The target was a bacterial DUF218 domain-containing protein with this sequence: MRKKKKGVCTMNMQVESATKKLLEFFTEHTRFEELPDADIIVVFGHYDQRVAQQAAYLWQMGKARHIIIAGKGGSGIPREYETEADFYAALMIGRGIPKEAILLEKTSTNSLENVQKGMEVWKAAGIDPKTIIACSIPLLLRRSCATLRKQCPNTVVHGSAFKMREDEWFSWDRLMRIVAEVDRLDQYAEKGDIETVEIPPHIRSAVQTVKLYCIA

The starting design was a minibinder of 63 residues: SAAEELAGEFDFNDDAKEQFFILMKVFVDVTGEEPSNGNPEVAKRFLDIFFRNDEFAKGVKRR

The site was mostly helical. The target presented nonpolar side chains at W172, M176, V179, A180, C214 and I215, and charged ones at D173, R177, D183, R184 and K211. The binder's second helix lay across this surface, making nonpolar contacts through I22, L23, V26, F27 and V30, a hydrogen bond through Q19, and salt bridges through D15, E18, K25 and D29. Its third helix and the following loop also reached the target, chiefly at W172 and I215. All structures and outcomes described here were computed, and none was tested by experiment.

In each round, a variant was compared with the best design so far, called the reference. The first round made the substitution L23F in the second helix, and the predicted outcome for engagement of the target was a loss. Leucine had rested against target M176 and C214. Phenylalanine kept both and added W172 and I215, so the broader contact did not account for the result. The rigid ring may have been awkward to accommodate in this version of the binder. The starting design remained the reference.

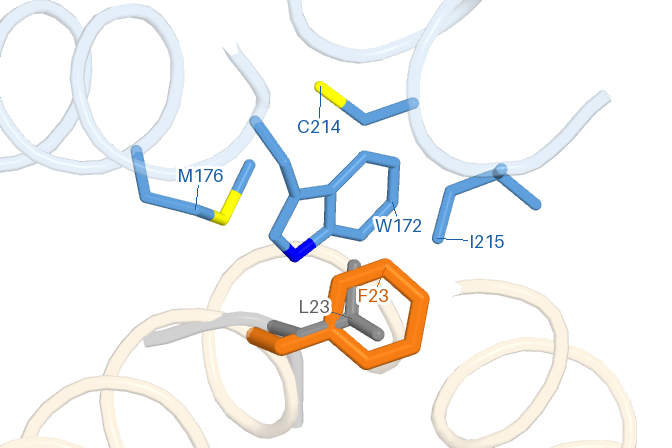
L23F beside target W172, M176, C214 and I215, with the old side chain in gray, the new one in orange and target residues in blue. Here and below, any dashes link polar atoms that lie close in one sampled model; the text goes by what most predictions agree on, which may be fewer bonds.

V30I, farther along the same helix, was modelled as roughly affinity-neutral. Valine lay against target K211 and I215, and isoleucine extended that contact to L212. Both side chains are branched and nonpolar, and the smaller one apparently already supplied what the position needed. Valine was retained.

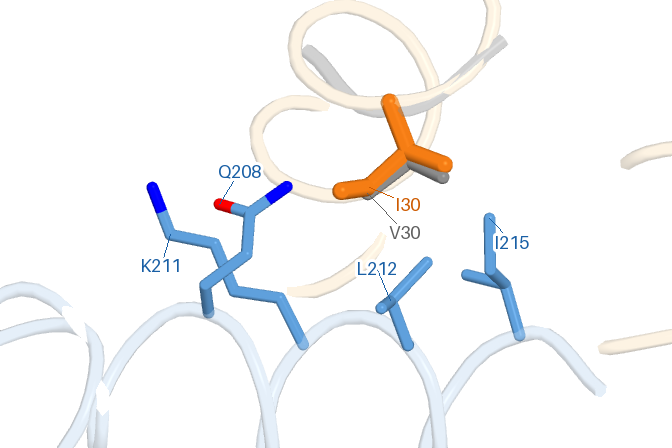
V30I with target Q208, K211, L212 and I215.

Under F56E, in the loop after the third helix, predicted affinity for the target went down sharply. Phenylalanine had contacted target W172 and M176, whereas the glutamate variant could not be placed reliably on the target. A likely reason was the cost of removing water from a carboxylate beside nonpolar side chains that offered no compensating charge. The substitution was dropped.

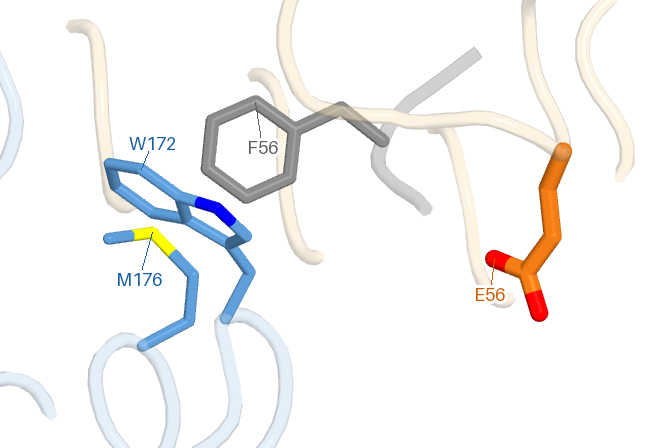
F56E laid onto the earlier design's pose, with target W172 and M176.

Under F56L, the computed affinity of the binder moved upward. Leucine kept the contact with target W172 and gave up the one with M176. Together with the glutamate result, this suggested that the position suited a nonpolar side chain but had no need of a ring, and that a smaller group might let the loop settle more easily. The F56L variant became the reference.

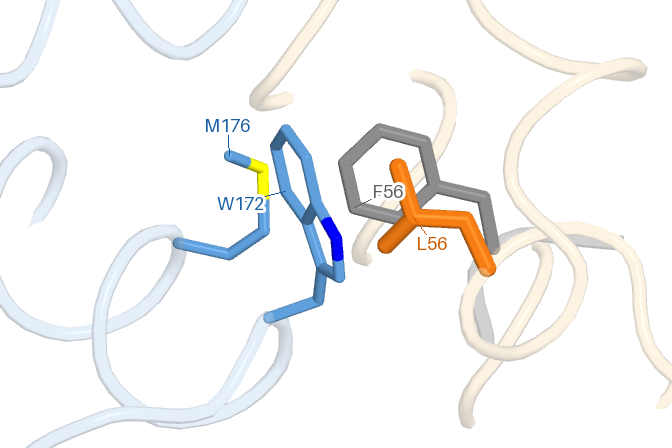
F56L with target W172 and M176.

L23F was then made on this new background, and as a result predicted affinity toward the target was lost. The ring added target I215 to leucine's contacts with M176 and C214. Elsewhere, binder V30 reached target L212, while binder E18 lost its salt bridge to target R177. Changes so far apart along the helix hinted that it had shifted to make room for the ring. The reference kept L23.

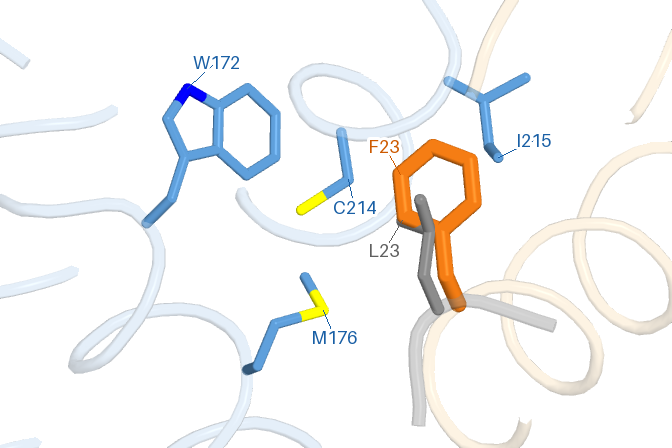
L23F on the F56L background, with target W172, M176, C214 and I215.

The verdict on L23F+D54S was improved binding in the prediction. In the loop, D54 had made no steady target contact, but serine lay against target W172 and formed a hydrogen bond to D173. Binder F23 met target W172, M176 and I215, leaving C214. Binder F50 gained a contact with W172 as L56 lost its own, and binder V26 gained one with M176 as Q19 left it and bonded to the backbone of D173.

Because L23F alone had fared worse against the same reference, the reversal could be traced to D54S. Removing a negative charge near target D173 and supplying a small hydrogen-bond donor was a plausible explanation. D54S was never tried alone, however, so whether F23 helped in its company remained open. Both substitutions were carried forward.

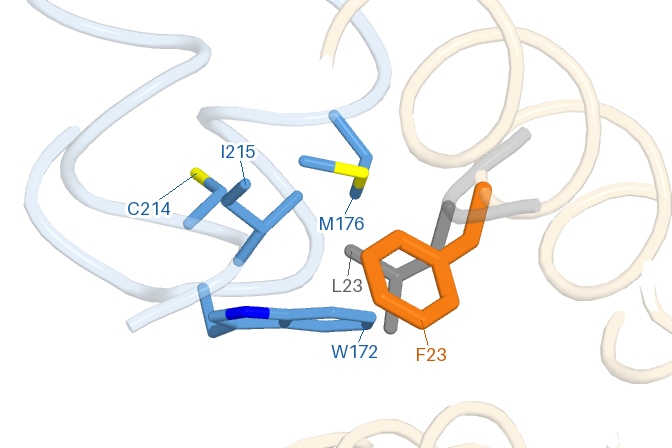
L23F in the L23F+D54S variant, with target W172, M176, C214 and I215.

For E18Q, in the second helix, the predicted outcome was essentially no change in engagement. Glutamate had formed salt bridges with target R177 and R184, and glutamine made a hydrogen bond to R177 instead. Exposed ion pairs compete with water and often yield little net benefit, which may explain why a neutral amide served about as well. The reference kept E18.

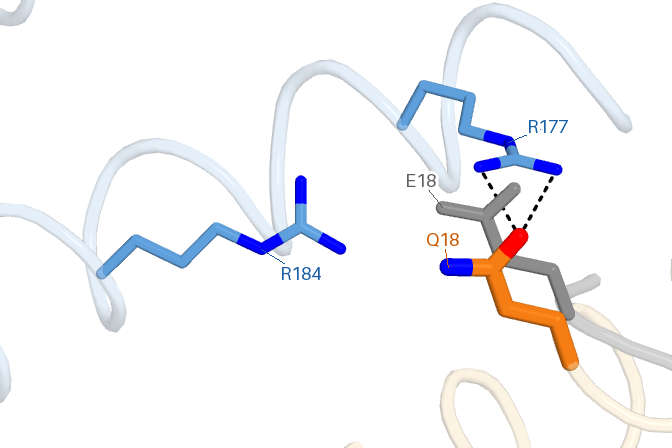
E18Q with target R177 and R184.

Q19D+V26E was modelled as strongly affinity-reducing. Binder Q19 had hydrogen-bonded to the side chain and backbone of target D173 and leaned on R177, while binder V26 had sat against target M176 and K211. With both replaced, no dependable bound arrangement emerged. Aspartate could have been repelled by D173, and glutamate would have brought a charge into a largely nonpolar contact. Either or both could have caused the loss, and neither was kept.

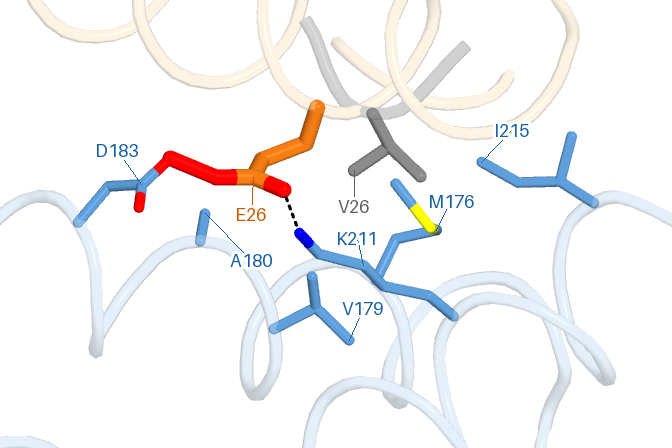
V26E in the Q19D+V26E variant, with target M176, V179, A180, D183, K211 and I215.

Under E34K, expected affinity for the target held about steady. This loop position had no lasting target contact with either side chain, so the reversal of charge probably lay too far from the interface to matter. The reference was unchanged.

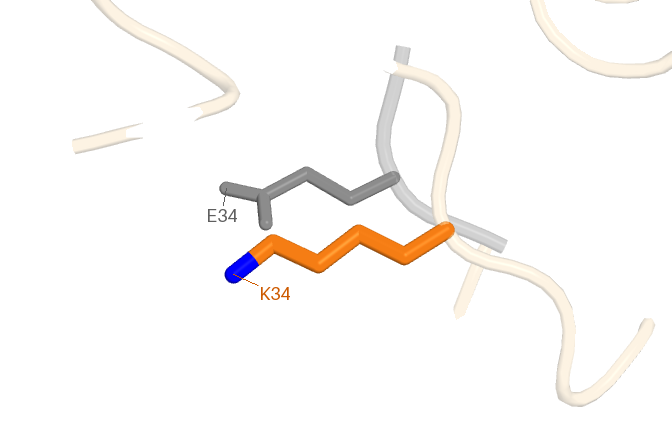
E34K, with no target residue close enough to be drawn.

Under S54Y, the binder's predicted affinity moved downward. Serine had touched target W172 and hydrogen-bonded to D173, whereas tyrosine only grazed W172. Backbone hydrogen bonds linking binder Q19, E55 and L56 with D173 also disappeared. Binder D15 gained a salt bridge to target R177 but came close to the like charge of D173. The large ring seemed to disturb a loop that fitted closely with a small, uncharged residue here, and serine stayed.

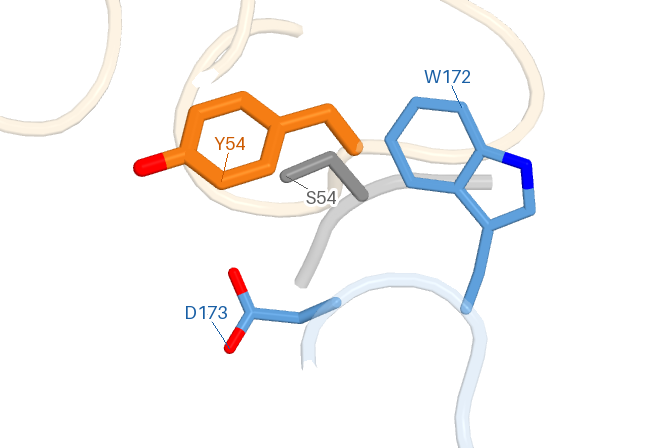
S54Y with target W172 and D173.

As a result of V30D, computed affinity toward the target was lost. Aspartate stayed against target I215 but gave up valine's contact with K211. The salt bridge from binder D29 to K211 and the contact from binder I49 to I215 went as well, although binder I22 now reached target R177. Since isoleucine had been tolerated, the position appeared to favor nonpolar side chains, even with a lysine nearby. V30 was retained.

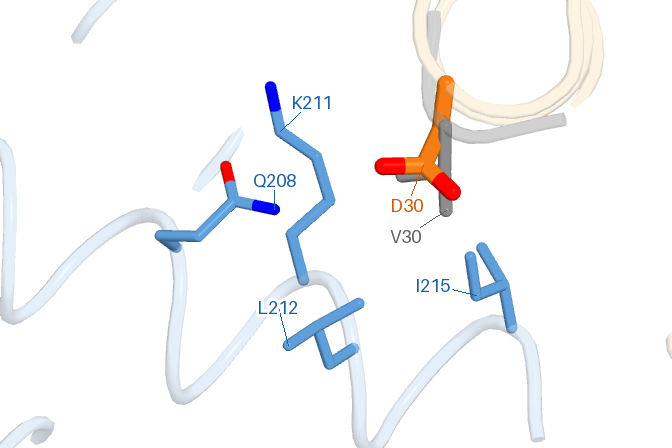
V30D with target Q208, K211, L212 and I215.

The predicted verdict on D29E was largely unchanged binding. The longer acid preserved the salt bridge with target K211 but also approached the negative charge of D183, and binder I22 again picked up target R177. The added reach evidently brought no net advantage, so the reference kept D29.

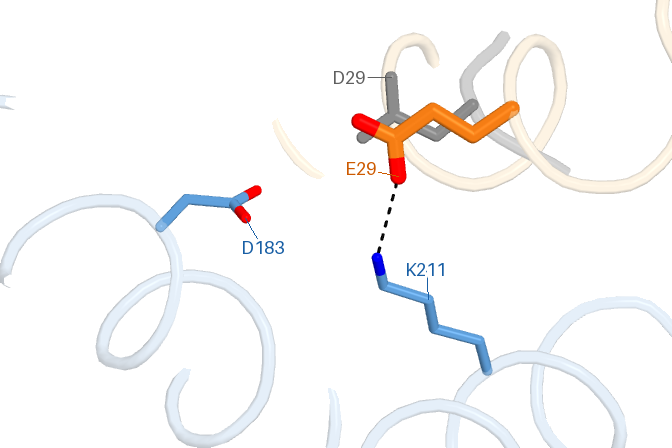
D29E with target D183 and K211.

The outcome of K25R for modelled engagement was likewise little or no change. Lysine had lain against target D183 and formed a salt bridge with it, while arginine made no consistent target contact. As with E18Q, an ion pair was given up at no evident cost, suggesting that it contributed little. K25 stayed in place.

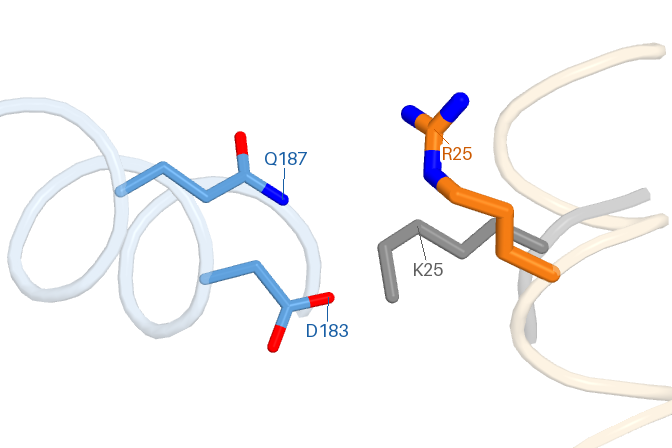
K25R with target D183 and Q187.

M24Y, in the second helix, was predicted to be affinity-enhancing. Neither methionine nor tyrosine made steady contact with the target, but other contacts were rearranged. Binder Q19 settled against target W172 and M176, and binder E55 against target D173. Meanwhile Q19 lost its bond to the D173 backbone, binder S54 lost its hydrogen bond to D173, and binder V26 left M176. These exchanges did not clearly explain the gain, though tyrosine may have acted indirectly through the binder's own packing. The variant became the reference.

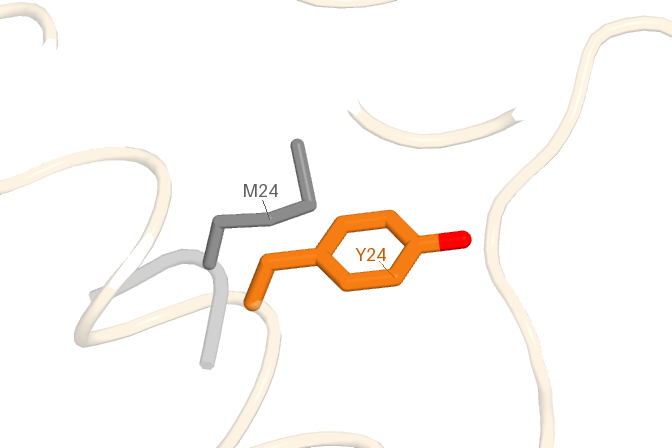
M24Y, with no target residue close enough to be drawn.

Under V26W, predicted affinity went down steeply. Valine had touched only target K211 in the reference, and tryptophan reached M176, V179 and C214 as well. Binder F23, F27 and V30 also gained contacts, with target C214, I215 and L212 respectively. Yet binder I22 parted from target A180, and the salt bridge between binder K25 and target D183 broke. The indole was probably too large for this central position and tilted the helix, so that more contact came with a poorer fit. Valine was kept.

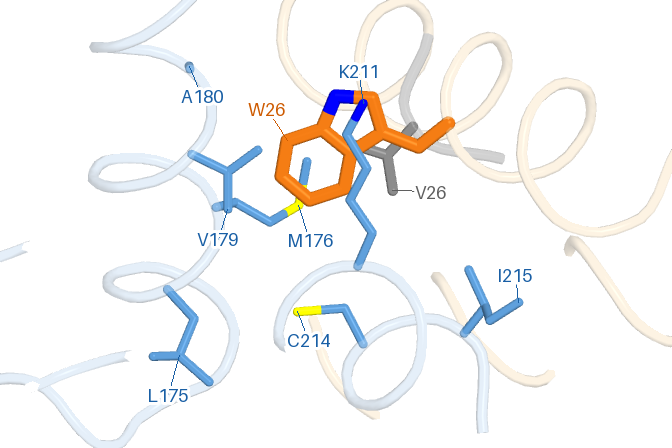
V26W with target L175, M176, V179, A180, K211, C214 and I215.

Under D15Y, the binder's expected affinity moved downward. Aspartate had only brushed S75, in a target loop, and tyrosine made fuller contact with it. Binder Q19 gained hydrogen bonds to target R177 and the D173 backbone, and binder S54 regained its bond to D173. However, the contacts that had arrived with M24Y were lost, those of Q19 with W172 and M176 and of E55 with D173. That packing may have been worth more than the hydrogen bonds that replaced it. The substitution was set aside.

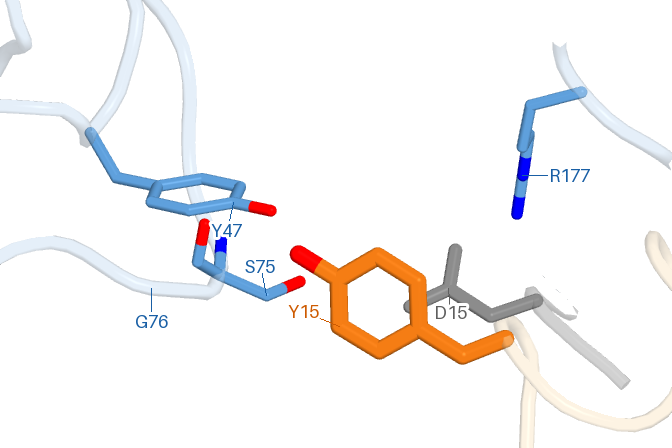
D15Y with target Y47, S75, G76 and R177.

The best design overall carried L23F+M24Y+D54S+F56L. It ranked far above the start in predicted binding, and its interface was modelled with confidence. Its sequence was: SAAEELAGEFDFNDDAKEQFFIFYKVFVDVTGEEPSNGNPEVAKRFLDIFFRNSELAKGVKRR

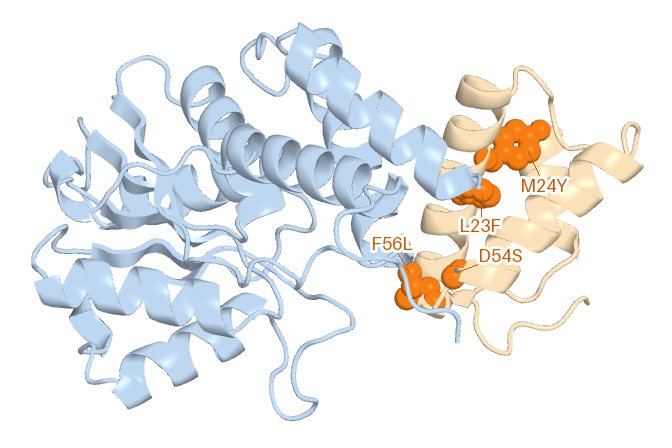
The whole final complex, with the target in pale blue, the binder in pale orange and the side chains that differ from the start as orange spheres.

Taken together, the predictions favored a binder helix that covered target W172, M176, A180, K211 and I215 with nonpolar side chains of well-matched size. Binder I22, F23, V26 and V30 formed that face, supported by I49 and F50 from the third helix. Position 26 fared best as a small valine, position 30 accepted valine or isoleucine, and phenylalanine at 23 came out ahead only alongside serine at 54. Around target W172 and D173, the favored arrangement had a neutral glutamine at binder position 19, a small polar residue at 54 and leucine at 56, with the loop backbone bonded to D173. Tyrosine was preferred to methionine at 24 despite making no steady target contact.

Binder E18, K25 and D29 supplied flanking salt bridges and tolerated conservative substitution. The predictions disfavored acids at the nonpolar positions 30 and 56, the pair of acids at 19 and 26, and large aromatic side chains at 15, 26 and 54.